# Changing a nanobody against a cyanobacterial calcium-binding protein

Target, a calcium-binding protein from Cyanophyceae (possibly one domain of it): MAIYSGTSGSDVLYGSSFNDSIYGFGGSDSLYGFGGGDYLDGYGGGTEYDDLFGGTGSDTFVLGDSVFGVSYLGLGYATIKDWNASEDYIQVFNGFGQYRLSYEYWEGSSLLDTAIYYNNDLIGVVQDTTNVSISRDFLFV

Starting nanobody, numbered sequentially along the chain: QLQLVESGGGLVQAGGSMRLSCAASRNIDGVRMGWHRQAPGKQRELVAKIYIGFIYVADSVKGRFTISRDNTKNTVYLQMNSLKVEDTAVYYCAARDLLTYDAYWGQGTQVTVSS

This is the structural model for those sequences.
Amino acid sequence: MAIYSGTSGSDVLYGSSFNDSIYGFGGSDSLYGFGGGDYLDGYGGGTEYDDLFGGTGSDTFVLGDSVFGVSYLGLGYATIKDWNASEDYIQVFNGFGQYRLSYEYWEGSSLLDTAIYYNNDLIGVVQDTTNVSISRDFLFV
Amino acid sequence: QLQLVESGGGLVQAGGSMRLSCAASRNIDGVRMGWHRQAPGKQRELVAKIYIGFIYVADSVKGRFTISRDNTKNTVYLQMNSLKVEDTAVYYCAARDLLTYDAYWGQGTQVTVSS
């Protein structure tokens, strides 16, 4: 179990086969959890377009946290590239705004994606799947 | 456990400046630090956050507030310039351990900006 940290620029970060915490920080980053239950947080505070690959295991894709609030407000968003509905989770901030899902084409193949909005602000895209449920998959923190 | 102690709050006239300090009880390596504020009758809101050299400042205070960190003193500062009456709030230091995900909050310090 380790912390992997990016820079202020665009980075590619590789975890291990263990439970890892991966932080992209600034820039548009690609985060690879690989094995284990990983915590993937690409957001550094600006306009960013991060790619999050959980790999195997039960992974948490971070779109917000209990201390710093909602990530990716504004133009940027995270793309969850390899969602596994049976074991993965999406962490969101439990604020006063409303989360909603919309099936749209944003990334990847010709299959529909699940777009995640906080109010009317796109904060995340789950690529190539409509198998995402707020009640099942969201961890409100 | 990580304890956070704020200091530097008080009364200031509009247009004035004030610096808040947040002293941590131990080394803050691997810890993201920040400031929140809560005005009467309003929700707590993020003001600024810092990890190493990575800084975020909320749009409502950008250009007026600056966050900084002194690694040798395990202390984070919020420099507040060109203060407005609407900056009146209790200011809370907050921290998040990036490995354990534990959250820590200070007791808060009152900042009152008079016209």

Nothing here was measured; all structures and outcomes are computed predictions.

1. The first candidate combined G34V in the binder's CDR1 with A94Y and L99Y in CDR3. The starting design had no reliable placement on the target, so the old residues had no assignable contacts. Due to these changes, the predicted interaction was undermined. The candidate could not be placed either, leaving the decline unexplained, and the starting design was kept.

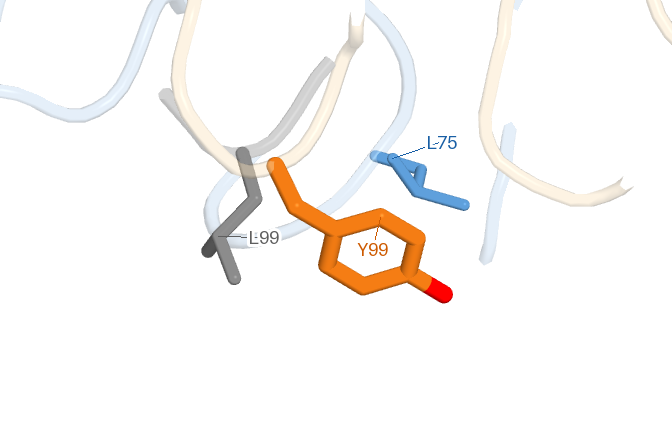
L99Y near target L75, with the old binder laid onto the new pose, the old side chain in gray, the new one in orange and the target in blue. These views use one predicted model apiece and draw its polar contacts as dashes; the text counts only contacts that most of the models share.

2. L98V shortened a CDR3 leucine whose partners were likewise unknown. Computationally, the binder carrying it bound less favorably than the starting design. Its position remained uncertain, offering no structural explanation, and the change was dropped.

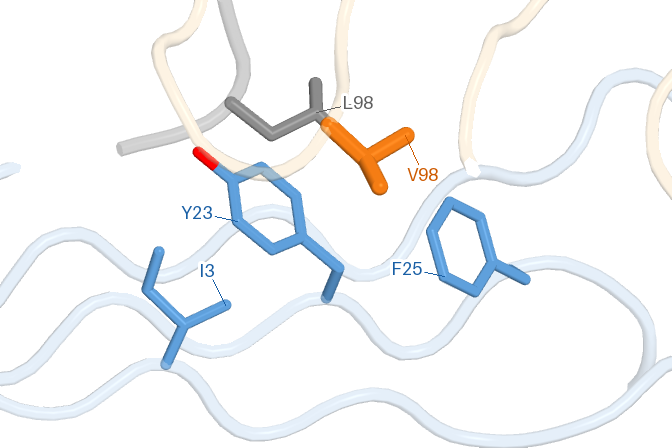
L98V with target I3, Y23 and F25.

3. R32N exchanged a long, positive CDR1 side chain, with no established contacts, for a short, neutral amide. By prediction, it was likely a large improvement. The binder now took up a well-defined position, with its N32 against target F68. Arginine's charge or reach may have been poorly suited to that aromatic surface. This candidate became the best design so far.

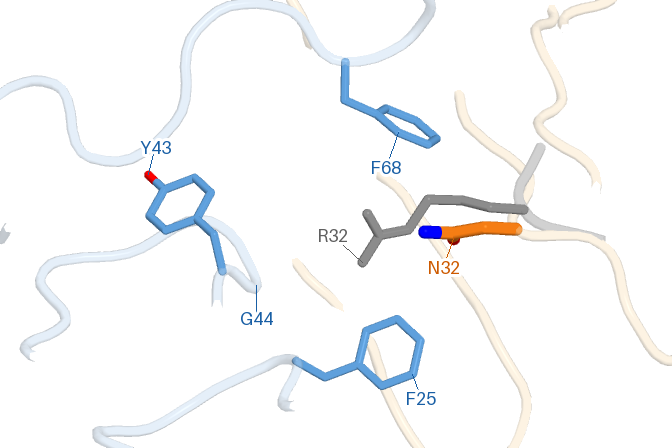
R32N with target F25, Y43, G44 and F68.

4. Y51F, L99W and A103E came together. Binder Y51 had rested on target F25 and L99 on target M1 and I3, while A103 had grazed target S66 and V67. The variant's modelled affinity seemed far lower than that of the best design so far. It lost its defined placement and was discarded. A glutamate near target D65 might have been repelled, but no change was isolated.

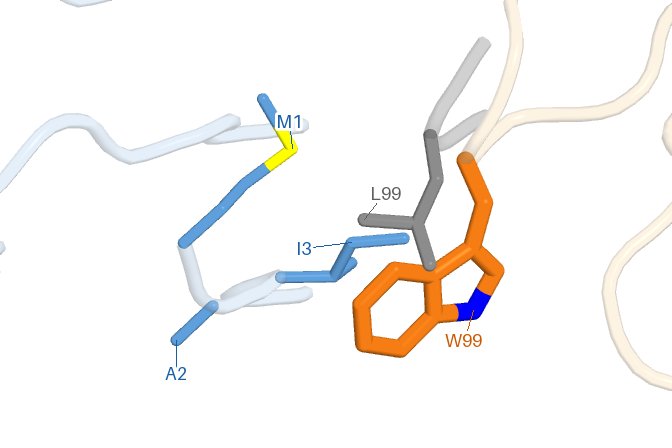
L99W with target M1, A2 and I3.

5. The next candidate carried N32Y, A95R and R96N. Binder N32 had touched target F68, and A95 had brushed target V67. Binder R96 had hydrogen-bonded to target Y39, lain against D65 and V67, and formed a salt bridge with D65. Our model suggested that the set greatly hindered recognition of the target. No dependable arrangement emerged, perhaps because two enlarged side chains crowded target V67 and F68. None of the changes was kept.

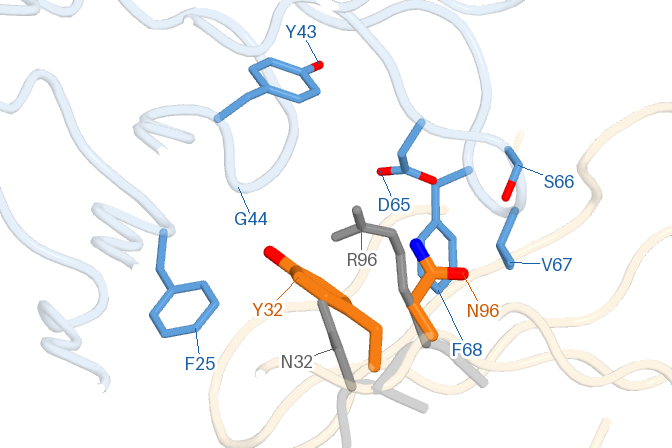
R96N and N32Y with target F25, D65, V67 and F68.

6. K49F, A95Y and L98I altered CDR2 and CDR3. Binder K49 had hydrogen-bonded to the target's G44 backbone and leaned on F68, while A95 had just reached target V67. Binder L98 had met target Y23 through both packing and a hydrogen bond from its own backbone. Placed in the best design so far, the trio seemed highly unfavorable to predicted binding. The complex became too uncertain to interpret and the set was dropped, though phenylalanine's inability to replace lysine's hydrogen bond may have contributed.

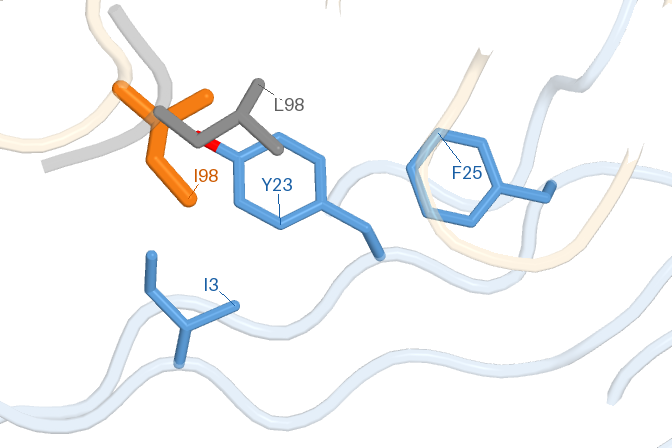
L98I with target I3, Y23 and F25, the variant laid onto the earlier design's pose.

7. N32V, F54M and A103L followed. Binder F54 had covered target S8, F25, G26 and G44, with N32 on target F68 and A103 at the edge of target S66 and V67. Due to these changes, the computed interaction was severely undermined. The candidate found no settled position and was set aside. A flat ring may fit the glycine-rich loops better than flexible methionine, although the other changes could have been responsible.

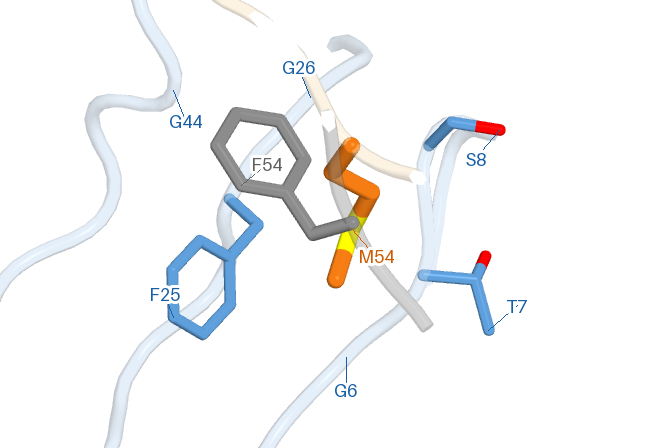
F54M with target S8, F25, G26 and G44.

8. L98F put an aromatic ring where the binder's leucine had sat against target Y23. Computationally, this binder bound far less favorably than the best design so far. The single change was enough to erase a reliable placement, suggesting that the site required a particular shape as well as hydrophobicity. Leucine stayed.

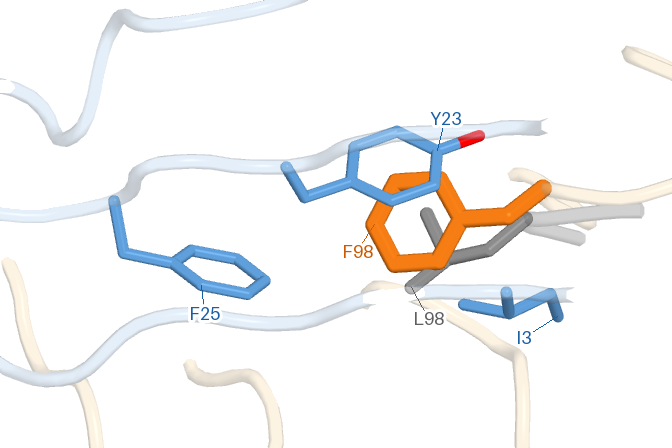
L98F with target I3, Y23 and F25.

9. K49R, A94S and Y101F were tried together. Binder K49 had engaged the target's G44 backbone and F68, and A94 had skimmed target V67. Binder Y101 had hydrogen-bonded to target S21 while resting on Y39. The variant's predicted affinity appeared much lower than that of the best design so far. R49 added a bond to the target's Y43 backbone and S94 also grazed target F68, but F101 lost the bond to target S21. The missing hydroxyl or the bulkier arginine could have been costly, and the set was rejected.

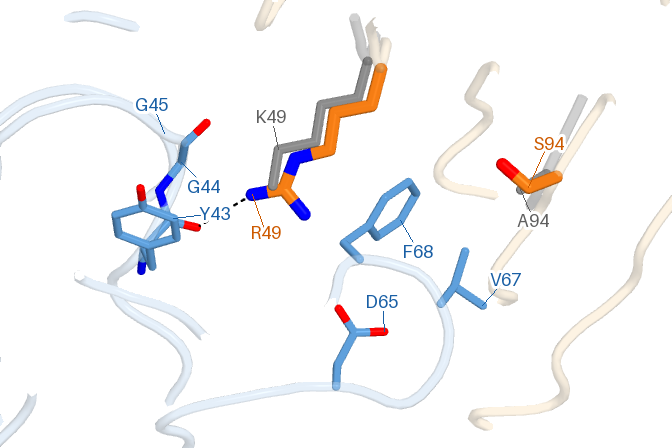
K49R and A94S with target Y43, G44, V67 and F68.

10. Another candidate joined I55T and V57L in CDR2 with R96L in CDR3. Binder I55 had lightly touched target S8, V57 had no lasting partner, and R96 had engaged target Y39, D65 and V67. The combination was likely an improvement, according to the model. T55 and L57 made no persistent contact, while L96 lay against target D65, V67 and F68. Arginine's salt bridge and hydrogen bond were gone, as was binder W105's contact with target V67. Nonpolar packing may have outweighed polar bonds that compete with water, though L96 cannot be credited alone. All three changes were carried forward.

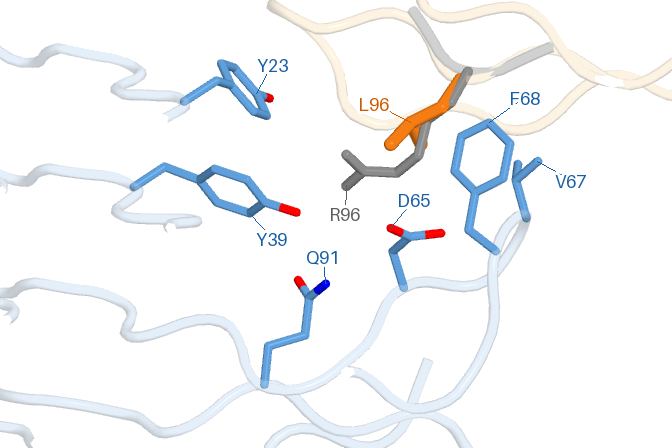
R96L with target Y39, D65, V67 and F68.

11. K49S shortened the binder lysine that had spanned target F68 and the G44 backbone. Our model suggested that it strongly hindered recognition relative to the best design so far. S49 still touched target F68, but the hydrogen bond vanished, and binder H36 lost its packing against target V67. Serine was probably too short to serve both sites, and lysine was retained.

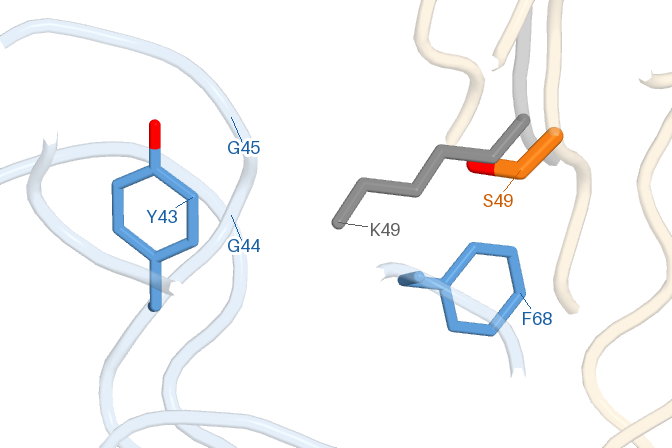
K49S with target Y43, G44, G45 and F68.

12. N32F, F54Y and L98I changed the binder residues lying, respectively, on target F68, the target's S8, F25, G26 and G44 patch, and target Y23. In the best design so far, they seemed very unfavorable to modelled binding. F32 added target Y23 and F25, and I98 added target I3. Y54 bonded to the target's G44 backbone but left G26, and binder L99 lost target M1. The new contacts may have displaced better ones, but they did not clearly explain so large a decline. The set was not adopted.

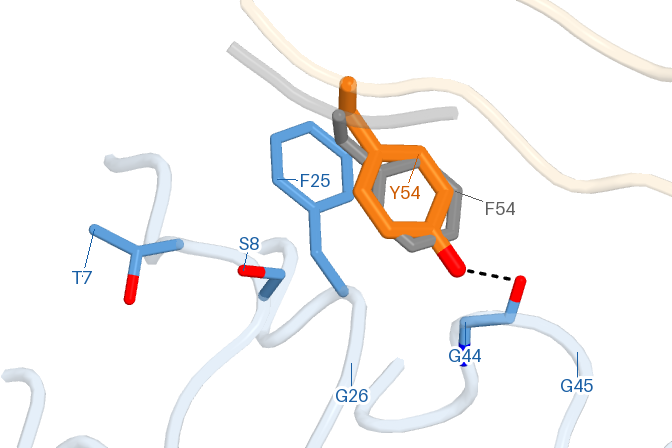
F54Y with target S8, F25, G26 and G44.

13. N32D, G34D and Y56T came next. Binder N32 and, marginally, G34 had touched target F68, while Y56 had lain over target G45. Due to the three changes, the predicted interaction was badly undermined. The binder could no longer be placed with confidence, and the candidate was dropped. Two negative charges beside a hydrophobic ring on an acidic target were a plausible cause, as was the loss of the tyrosine ring.

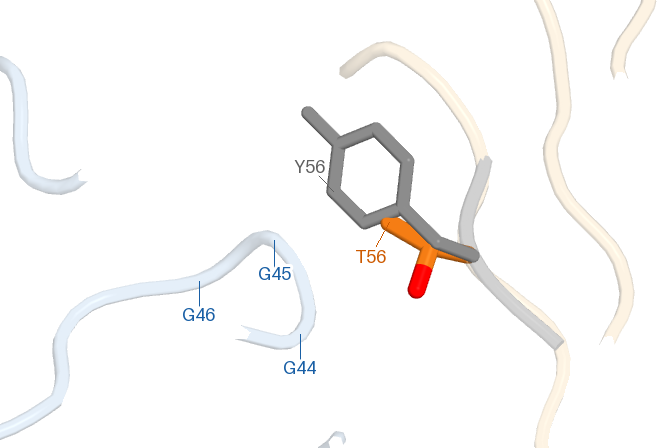
Y56T with target G44, G45 and G46, the variant laid onto the earlier design's pose.

14. Y56W enlarged the binder ring that had covered target G45. Computationally, the candidate bound comparably to the best design so far. W56 kept that contact and hydrogen-bonded to the same glycine's backbone, suggesting that either flat ring could cover this loop. Tyrosine remained.

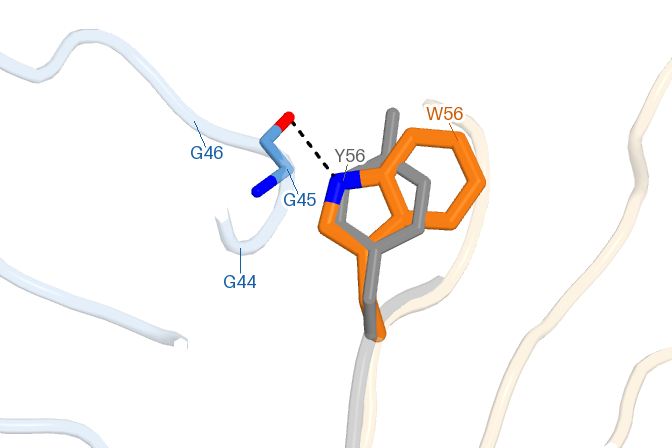
Y56W with target G44, G45 and G46.

15. M33F, K49L and L98I were combined. Binder M33 had brushed target F68, K49 had linked target G44 and F68, and L98 had engaged target Y23. In the prediction, this was likely a major setback. No trustworthy complex formed, and the changes were discarded. Leucine at position 49 could not supply lysine's hydrogen bond, which offered one possible reason.

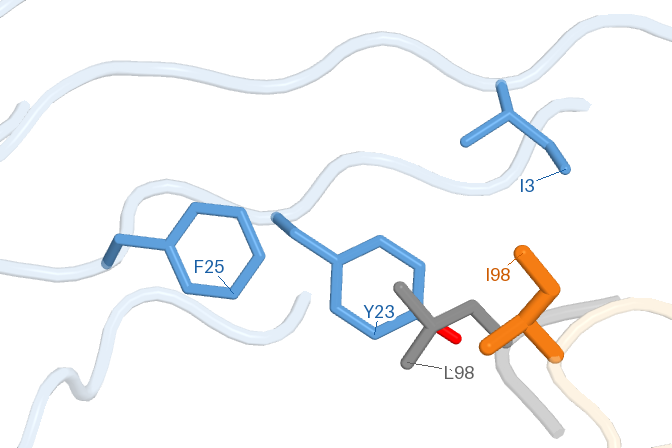
L98I with target I3, Y23 and F25.

16. V31L, Y101H and A103G altered CDR1 and CDR3. Binder V31 had no regular partner, Y101 had engaged target S21 and Y39, and A103 had skirted target S66 and V67. The variant's computed affinity seemed higher than that of the best design so far. H101 preserved both the hydrogen bond and the packing, while L31 and G103 behaved like their predecessors. Binder W105 regained target V67, and L96 lost target F68. CDR3 may have settled differently, but the contacts singled out no cause. All three changes were carried forward.

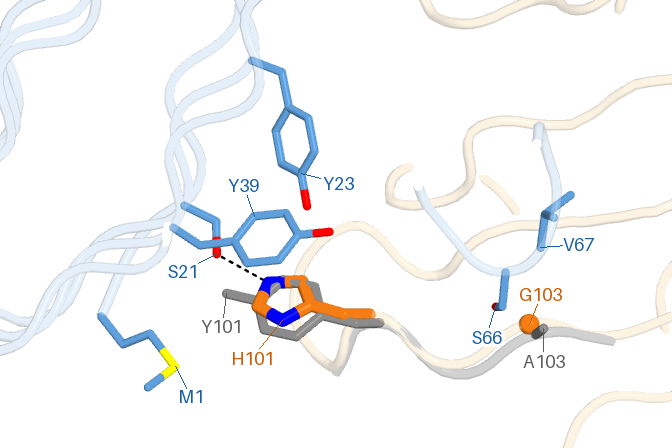
Y101H and A103G with target S21, Y39, S66 and V67.

17. L98W replaced the binder leucine that by then touched target I3 as well as Y23. Our model suggested that it sharply hindered recognition compared with the best design so far. W98 kept those contacts and reached target S5 and F25. However, binder K49 lost its bond to target G44, H36 lost target F68, and F54 lost target F25. The large ring probably levered the binder away from its other footholds, and it was not kept.

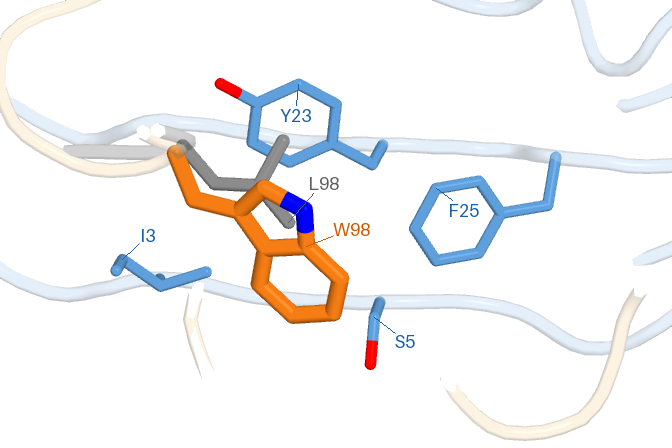
L98W with target I3, S5, Y23 and F25.

18. N32M, L99W and H101R were introduced together. Binder N32 had contacted target F68, L99 target M1 and I3, and H101 target S21 and Y39. Placed in the best design so far, they seemed inconsequential for predicted binding. M32 added target F25, W99 added target A2, and R101 kept histidine's contacts. Binder L96 and L98 also gained target F68 and F25, respectively. The extra packing may have been offset by the cost of ordering longer side chains, and the changes were not adopted.

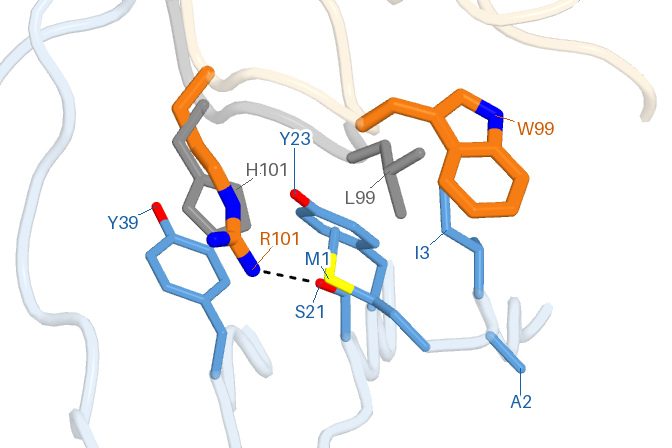
H101R and L99W with target M1, A2, I3, S21 and Y39.

The best design overall was candidate 16, which carried V31L, R32N, I55T, V57L, R96L, Y101H and A103G. It had a confidently modelled interface and was predicted to bind far better than the starting design.

Its sequence: QLQLVESGGGLVQAGGSMRLSCAASRNIDGLNMGWHRQAPGKQRELVAKIYIGFTYLADSVKGRFTISRDNTKNTVYLQMNSLKVEDTAVYYCAALDLLTHDGYWGQGTQVTVSS

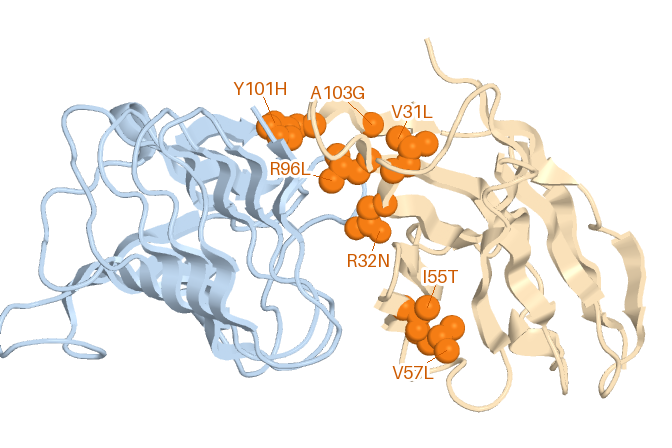
The whole final complex, with the target pale blue, the binder pale orange and the side chains that differ from the start as orange spheres.

Against this target, the predictions favored surrounding its hydrophobic V67 and F68 with binder N32, L96 and framework residues H36, L46 and W105. Replacing arginine with neutral asparagine at position 32 was the only gain traced to a single change. Binder K49 appeared to need both its length and its hydrogen-bond donor to join target F68 to the G44 backbone. Aromatic rings at binder positions 51, 54 and 56 covered target F25 and the glycine-rich loops, with tyrosine or tryptophan acceptable at 56. In CDR3, the predictions favored leucine at 98 against target I3 and Y23, a hydrophobic residue at 99 against target M1 and I3, and a side chain at 101 able to hydrogen-bond to target S21 while resting on Y39.

The predictions argued against resizing binder L98, shortening K49 and, less certainly, placing acidic residues near target D65 to F68. They also gave no automatic reward for extra contacts, particularly when a larger side chain gained them at the expense of others across the interface.